Designing a helical minibinder against an HxlR-type helix-turn-helix domain

The target, an HTH hxlR-type domain-containing protein from Bacteroidota, posed a mixed chemical problem. Its helices offered greasy side chains interspersed with charged ones, beside a polar N-terminal tail. A binder had to cover the nonpolar surface without stranding charges away from water. All structures and changes in binding described here were computed, not measured.

Target sequence: MATRKSDTVSKQTILALRDAIELLSGKWKFCILNHLRTNGVMRFKDLQEHAKGISPKVLSKELQELEDNLLITRTVNSTKPITVSYSLTEHALESYPVLESLIEFGQKHRDKIKDK

Starting binder, with three helices and 83 residues: SEDEEFAELMAMVDKLFAEVDGGEFSVSQLKKLLKILKMFSKLVEKQIKRFKNTDSDTTKMLKRMLRALKEMMRNVREEIKNN

Predicted starting complex, target first:
């Protein structure tokens, strides 16, 4: 008998897991993405302040990789002086609901078992 | 290295994804999934340790992720036991 896919492991579970692993790859990528999700548009200096301990060289490399993977957008603003800001792409926002589904699955099942 | 650990884990996930045809998981496939979940949980724990004293927002989300992974491991163990 086929089981309900939202409540049991399935091929979709493996895809959600794959997306979660990708979001957590490296030392800083998840931290950067999480701060962008929480704070919206951020400048390089803001990201460096939130990702405490990251060097500018490492932050620049991580941002380049995230941009190359279509997870963030780099925007050159017409301010005086010119500033550069970063935000999540639509792709990254779509991937985040998959991550939240994985977290909610774990919590929902635990609540059922824990409920005495 | 941590990068090598993530790459190895991703390769294991991709291999398992290719093995599953959309039906129910075999016991062998469930055991592979359990190993993946254990490895990922350890990497998430390393990330929590990295940020716990400097970034409470990131740590909070990572702890939620770890809790979900441990629950998934419990569910997978149950499925192995029932087959």

Each variant made several changes to the binder and was compared with the best design so far. Its changes were kept only if it improved on that design.

For Asp3Lys/Glu24Arg/Arg74Ala, the computation gave essentially unaltered binding. Neither new basic residue made a steady contact. Ala74 removed a positive charge near target Arg110, which might have eased repulsion, but binder Phe17 lost its backbone hydrogen bond to target Lys11.

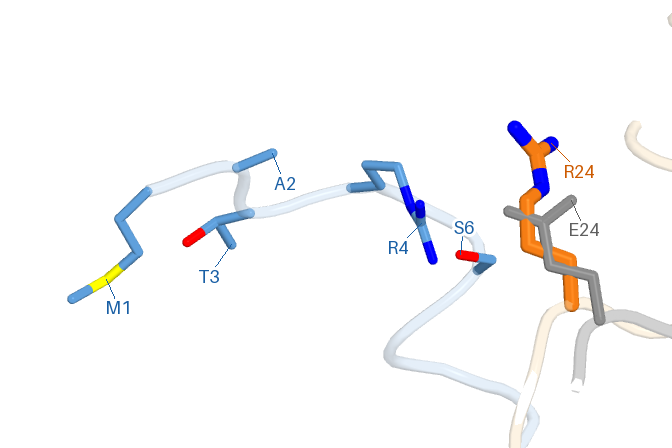
Glu24Arg beside target Met1 to Arg4 and Ser6, with the old side chain gray, the new one orange and target residues blue. Here and below, any dashes link polar atoms that lie close in one sampled model; the text goes by what most predictions agree on, which may be fewer bonds.

Engineered into the starting design, Leu30Asn/Leu33Gly/Phe40Asp greatly loosened predicted binding, and the complex could not be modelled reliably. In the binder's second helix, Leu33 had rested against target Val9, which Leu30 grazed, and Phe40 against target Leu17, Ala20, Ile21 and Leu24. A carboxylate in that greasy patch was probably costly, though glycine could also have destabilized the helix.

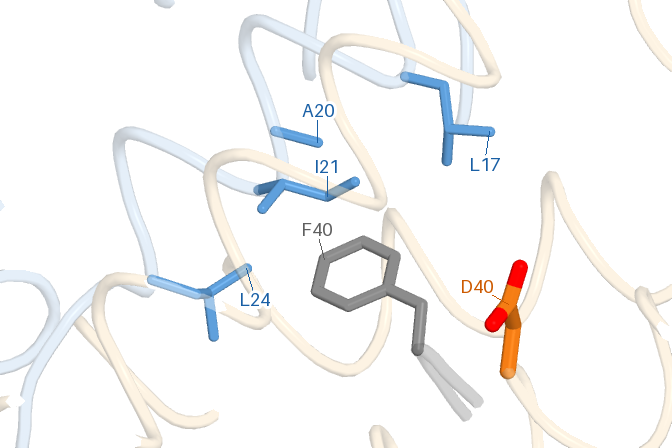
Phe40Asp, laid onto the earlier design's pose, among target Leu17, Ala20, Ile21 and Leu24.

I would call Arg67Asn/Glu71Trp/Glu79Trp, all in the third helix, neutral for predicted binding. Position 67 made no steady contact either way. Trp71 kept target Gly106 but lost Arg110, while Trp79 settled against target Thr8 and Val9. The added bulk brought no evident reward.

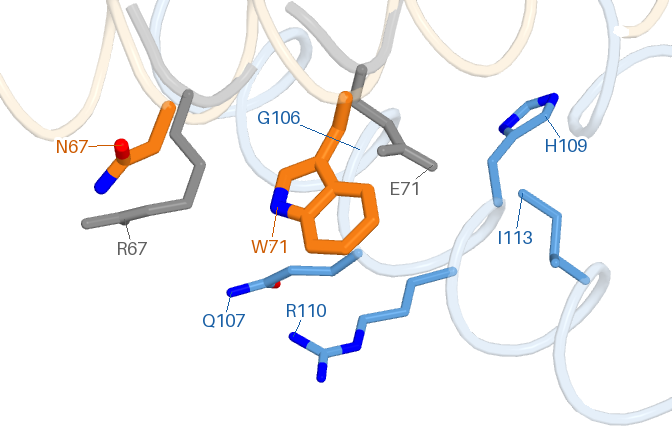
Glu71Trp and Arg67Asn near target Gly106, His109 and Arg110.

The modelled interaction between the target and the Leu33Phe/Leu62Ile/Asn75Ser variant was largely unaffected. Phe33 reached beyond target Val9 to Ile14 and Leu17, and Ile62 stayed on target Phe30. Ser75 exchanged a hydrogen bond to target His109 for contact with Thr8. Gains and losses may have cancelled.

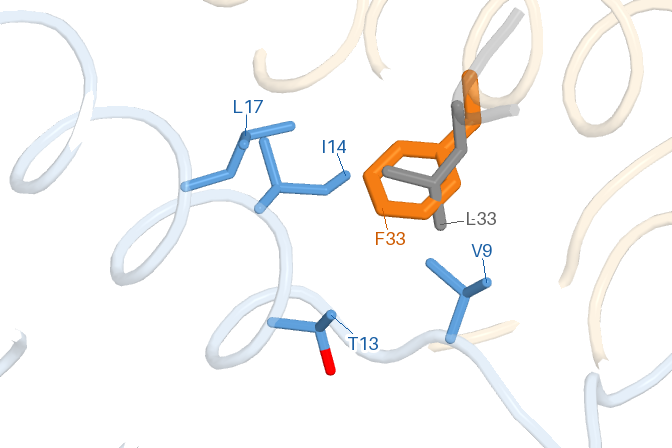
Leu33Phe beside target Val9, Thr13, Ile14 and Leu17.

Relative to the best design so far, Phe25Pro/Met61Phe/Met72Phe seemed to leave predicted complex formation unaffected. Pro25, in the first loop, kept target Val9 but lost Ser10 and Ile14. In the third helix, Phe61 extended from target Phe30 to Tyr96 and Ile103, while Phe72 held target Leu102 but lost Phe105. Both methionine sites apparently accepted aromatic rings.

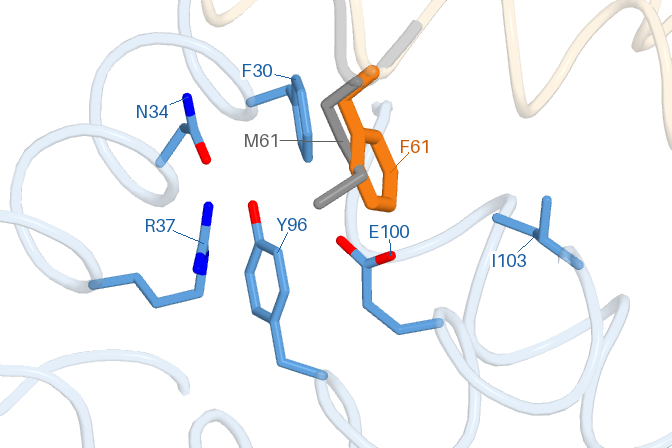
Met61Phe near target Phe30, Tyr96 and Ile103.

Binding computed for Phe6Tyr/Val13Ala/Glu71Ile was about the same. In the first helix, the Tyr6 side chain added a hydrogen bond to the backbone of target Leu24 but left Ile21. The smaller Ala13 only grazed target Arg18, and Ile71 shifted to target Gln107.

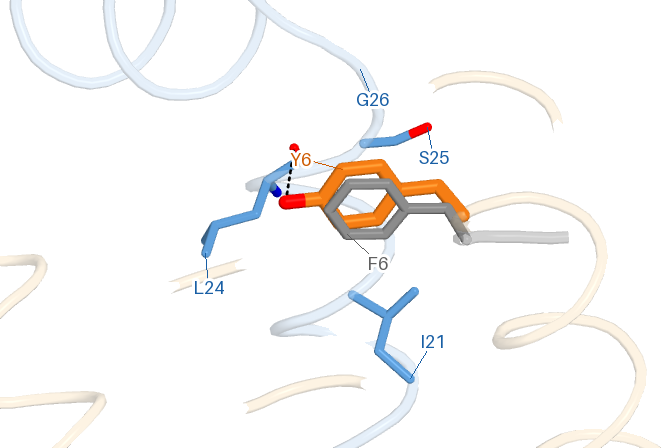
Phe6Tyr beside target Ile21, Leu24, Ser25 and Gly26.

Introducing Phe17Val/Phe25Pro/Glu71Ala preserved predicted binding. Val17 still covered target Ile14 and Leu15 and kept the backbone hydrogen bond to Lys11, so the ring appeared dispensable. Pro25 again held only target Val9, and Ala71 only Gly106, while binder Leu33 picked up target Ile14.

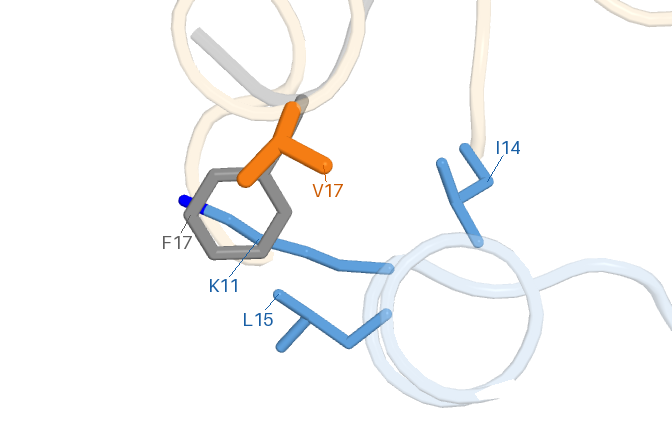
Phe17Val beside target Lys11, Ile14 and Leu15.

I would rate Asp14Pro/Gln47Glu/Glu71Gln as neutral in the predictions. Pro14 gave up a salt bridge to target Arg18, and Glu47 lost hydrogen bonds to the backbone of target Leu24 and Gly26, having no donor to offer. Gln71 gained one to target His109. The contacts did not readily explain such tolerance, especially of proline within a helix.

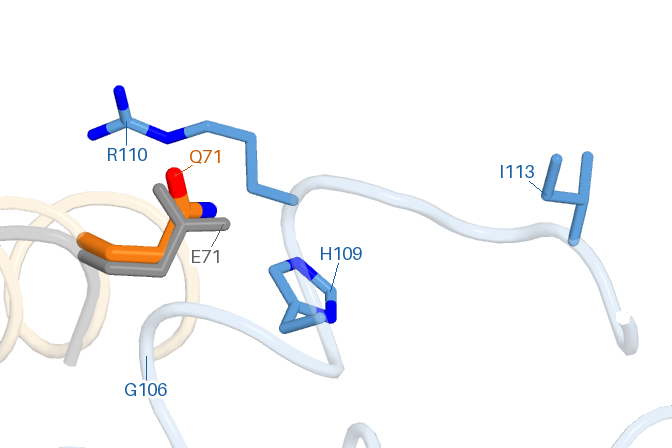
Glu71Gln near target Gly106, His109 and Arg110.

The predicted interaction with the Phe6Tyr/Asp14Glu/Arg50Glu variant hardly moved. Tyr6 again bonded to the backbone of target Leu24. Glu50, reversing a charge in the second helix, formed a salt bridge with target Lys27, but the longer Glu14 lost the one with Arg18. One ion pair had replaced another.

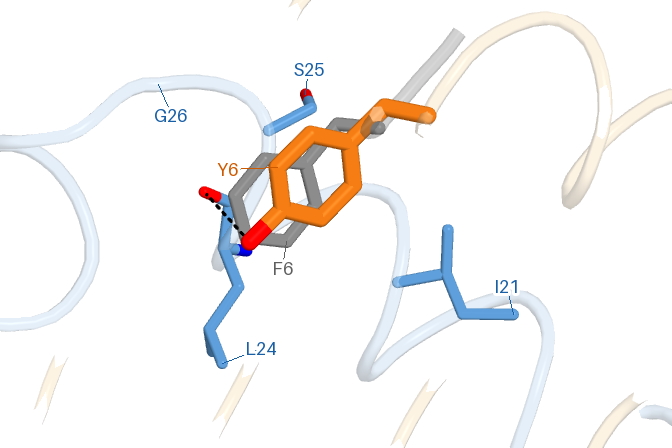
Phe6Tyr near target Ile21, Leu24 and Ser25.

Compared with the best design so far, Met10Lys/Phe25Leu/Met65Leu appeared to leave modelled complex formation unchanged. Lys10 traded packing against target Arg18, Ile21 and Glu22 for a salt bridge to Glu22. Both leucines preserved nonpolar contacts, Leu25 with target Val9 and Ile14, and Leu65 with target Leu24 and Leu99.

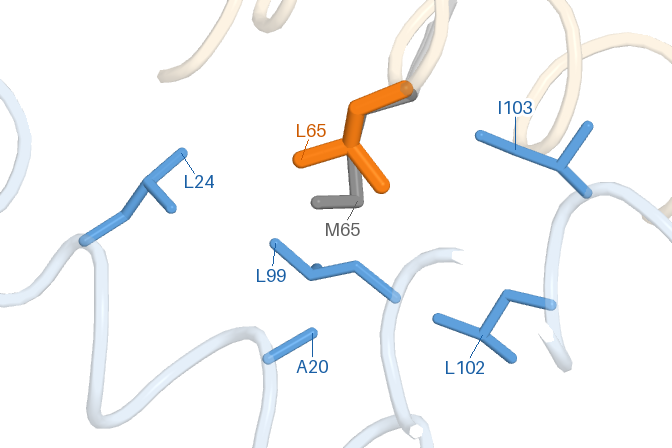
Met65Leu among target Leu24, Leu99 and Leu102.

The computation for Asp3Ile/Asp55Lys/Met61Lys gave much weaker binding, with no trustworthy arrangement of the two chains. Asp3 had been peripheral, but Asp55, in the second loop, had hydrogen-bonded to target His35, and Met61 had lain against target Phe30. Since phenylalanine had been tolerated at 61, charge on that nonpolar surface was a plausible culprit, as was losing the bond from Asp55.

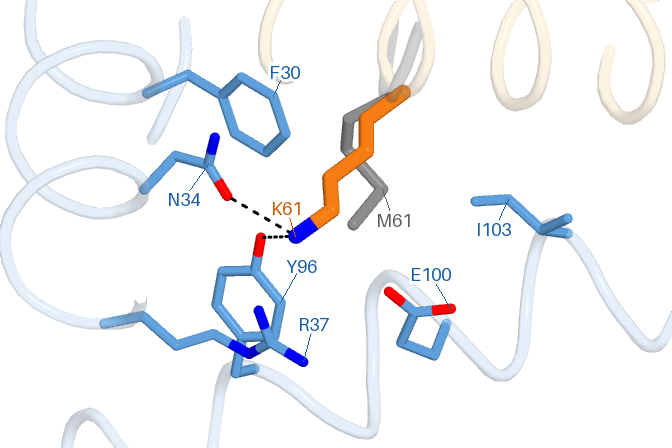
Met61Lys near target Phe30, Asn34 and Arg37.

Built into the best design so far, Met10Ile/Leu37Ala/Glu71Asn maintained predicted binding. Ile10 reproduced the methionine's contacts with target Arg18, Ile21 and Glu22. Ala37 no longer reached target Leu17, and Asn71 lost steady contact altogether, suggesting that neither original side chain was essential.

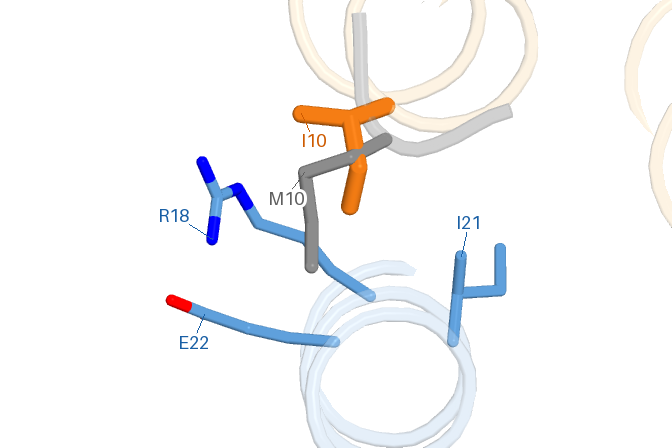
Met10Ile beside target Arg18, Ile21 and Glu22.

I would count Arg64Glu/Met65Leu/Asn75Glu as neutral for expected binding. Glu64 lost a salt bridge to target Glu100 but stayed against Ile103, and Glu75 lost the hydrogen bond to target His109. Leu65 added target Leu102 to its nonpolar partners. Either that compensated or the polar links had contributed little.

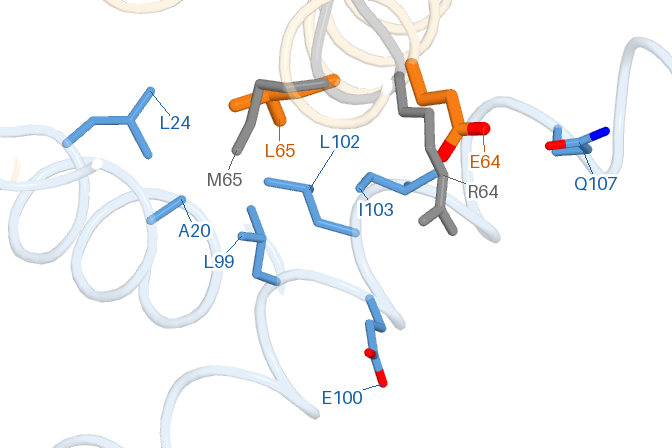
Met65Leu and Arg64Glu near target Leu24, Leu99, Glu100, Leu102 and Ile103.

The computed interaction with the Met10Pro/Val20Asn/Glu71Gln variant was much as before. Pro10 retained only target Ile21. Asn20 lost target Ile14 but kept the backbone hydrogen bond to Lys11, and Gln71 lay against target Gly106 and Arg110. The first helix shed other contacts too, so the structure left the result unexplained.

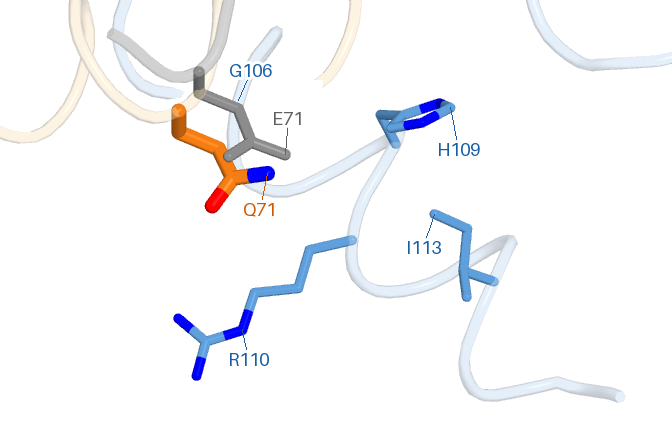
Glu71Gln beside target Gly106, His109 and Arg110.

Relative to the best design so far, Phe6Trp/Gly23Asp/Asp57Ser was predicted to favor complex formation. Trp6 covered the same target residues as phenylalanine had, Ile21, Leu24 and Ser25. Gly23 had made no steady contact, whereas Asp23 formed a salt bridge with target Lys5 and a backbone-to-backbone hydrogen bond with Ser6. Nearby, binder Phe25 paired its backbone with target Arg4. At the third helix's start, Ser57 hydrogen-bonded to target Asn34, which aspartate had only brushed. Securing the target's basic tail plausibly helped, though no change was tested alone. All three were carried forward in the new best design so far.

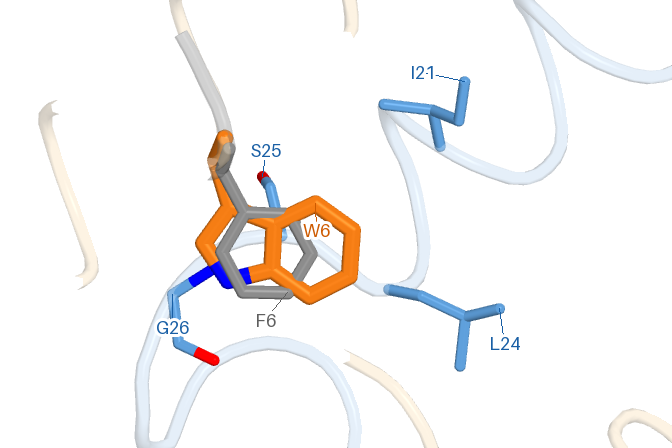
Phe6Trp beside target Ile21, Leu24, Ser25 and Gly26.

For Phe17Ile/Gln47Arg/Arg50Glu, made on that design, the computation gave tighter binding. Ile17 kept target Ile14, Leu15 and the backbone bond to Lys11, and added packing against Arg18. Arg47 donated hydrogen bonds to the backbone of target Leu24 and Ser25, where glutamine had bonded to Leu24 and Gly26, and it lay along target Lys27. Guanidinium groups suit exposed carbonyls at a helix end. Glu50 only brushed Lys27 this time and had already appeared in a neutral variant, so Ile17 and Arg47 seemed the likelier contributors. All three changes were kept.

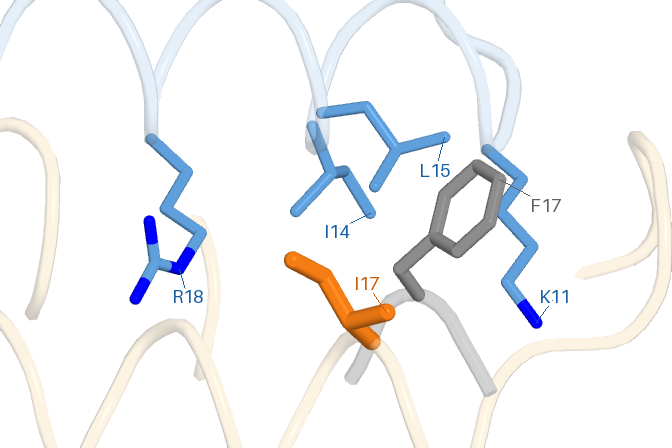
Phe17Ile beside target Lys11, Ile14, Leu15 and Arg18.

The best design overall therefore carried Phe6Trp/Phe17Ile/Gly23Asp/Gln47Arg/Arg50Glu/Asp57Ser. Its interface was modelled with confidence, and its predicted binding was far better than that of the starting design.

Final sequence: SEDEEWAELMAMVDKLIAEVDGDEFSVSQLKKLLKILKMFSKLVEKRIKEFKNTDSSTTKMLKRMLRALKEMMRNVREEIKNN

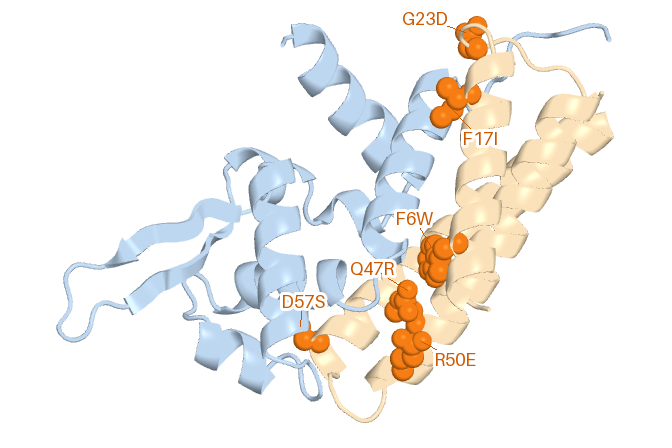
The whole final complex, with the target pale blue, the binder pale orange and side chains that differ from the start as orange spheres.

The predictions favored a nonpolar centre. Binder Trp6, Ile17 and Phe40 covered the target stretch from Ile14 to Leu24, Leu33 met target Val9, and Met61 and Leu62 met target Phe30. Binder Met65 and Met72 covered target Leu99 and Leu102. Several of these positions accepted other hydrophobic side chains, but extra bulk did not reliably help.

Around that centre, the favored design had an acidic residue at 23 facing the target's basic tail, a long hydrogen-bond donor at 47 for the backbone of target Leu24 and Ser25, a small hydroxyl at 57 for target Asn34, and Asp55 for target His35. Position 71 tolerated very different side chains, and individual salt bridges often appeared expendable. The predictions argued most strongly against stripping nonpolar side chains from positions 30, 33 and 40 together, and against lysines at 55 and 61, although neither setback could be traced to a single change.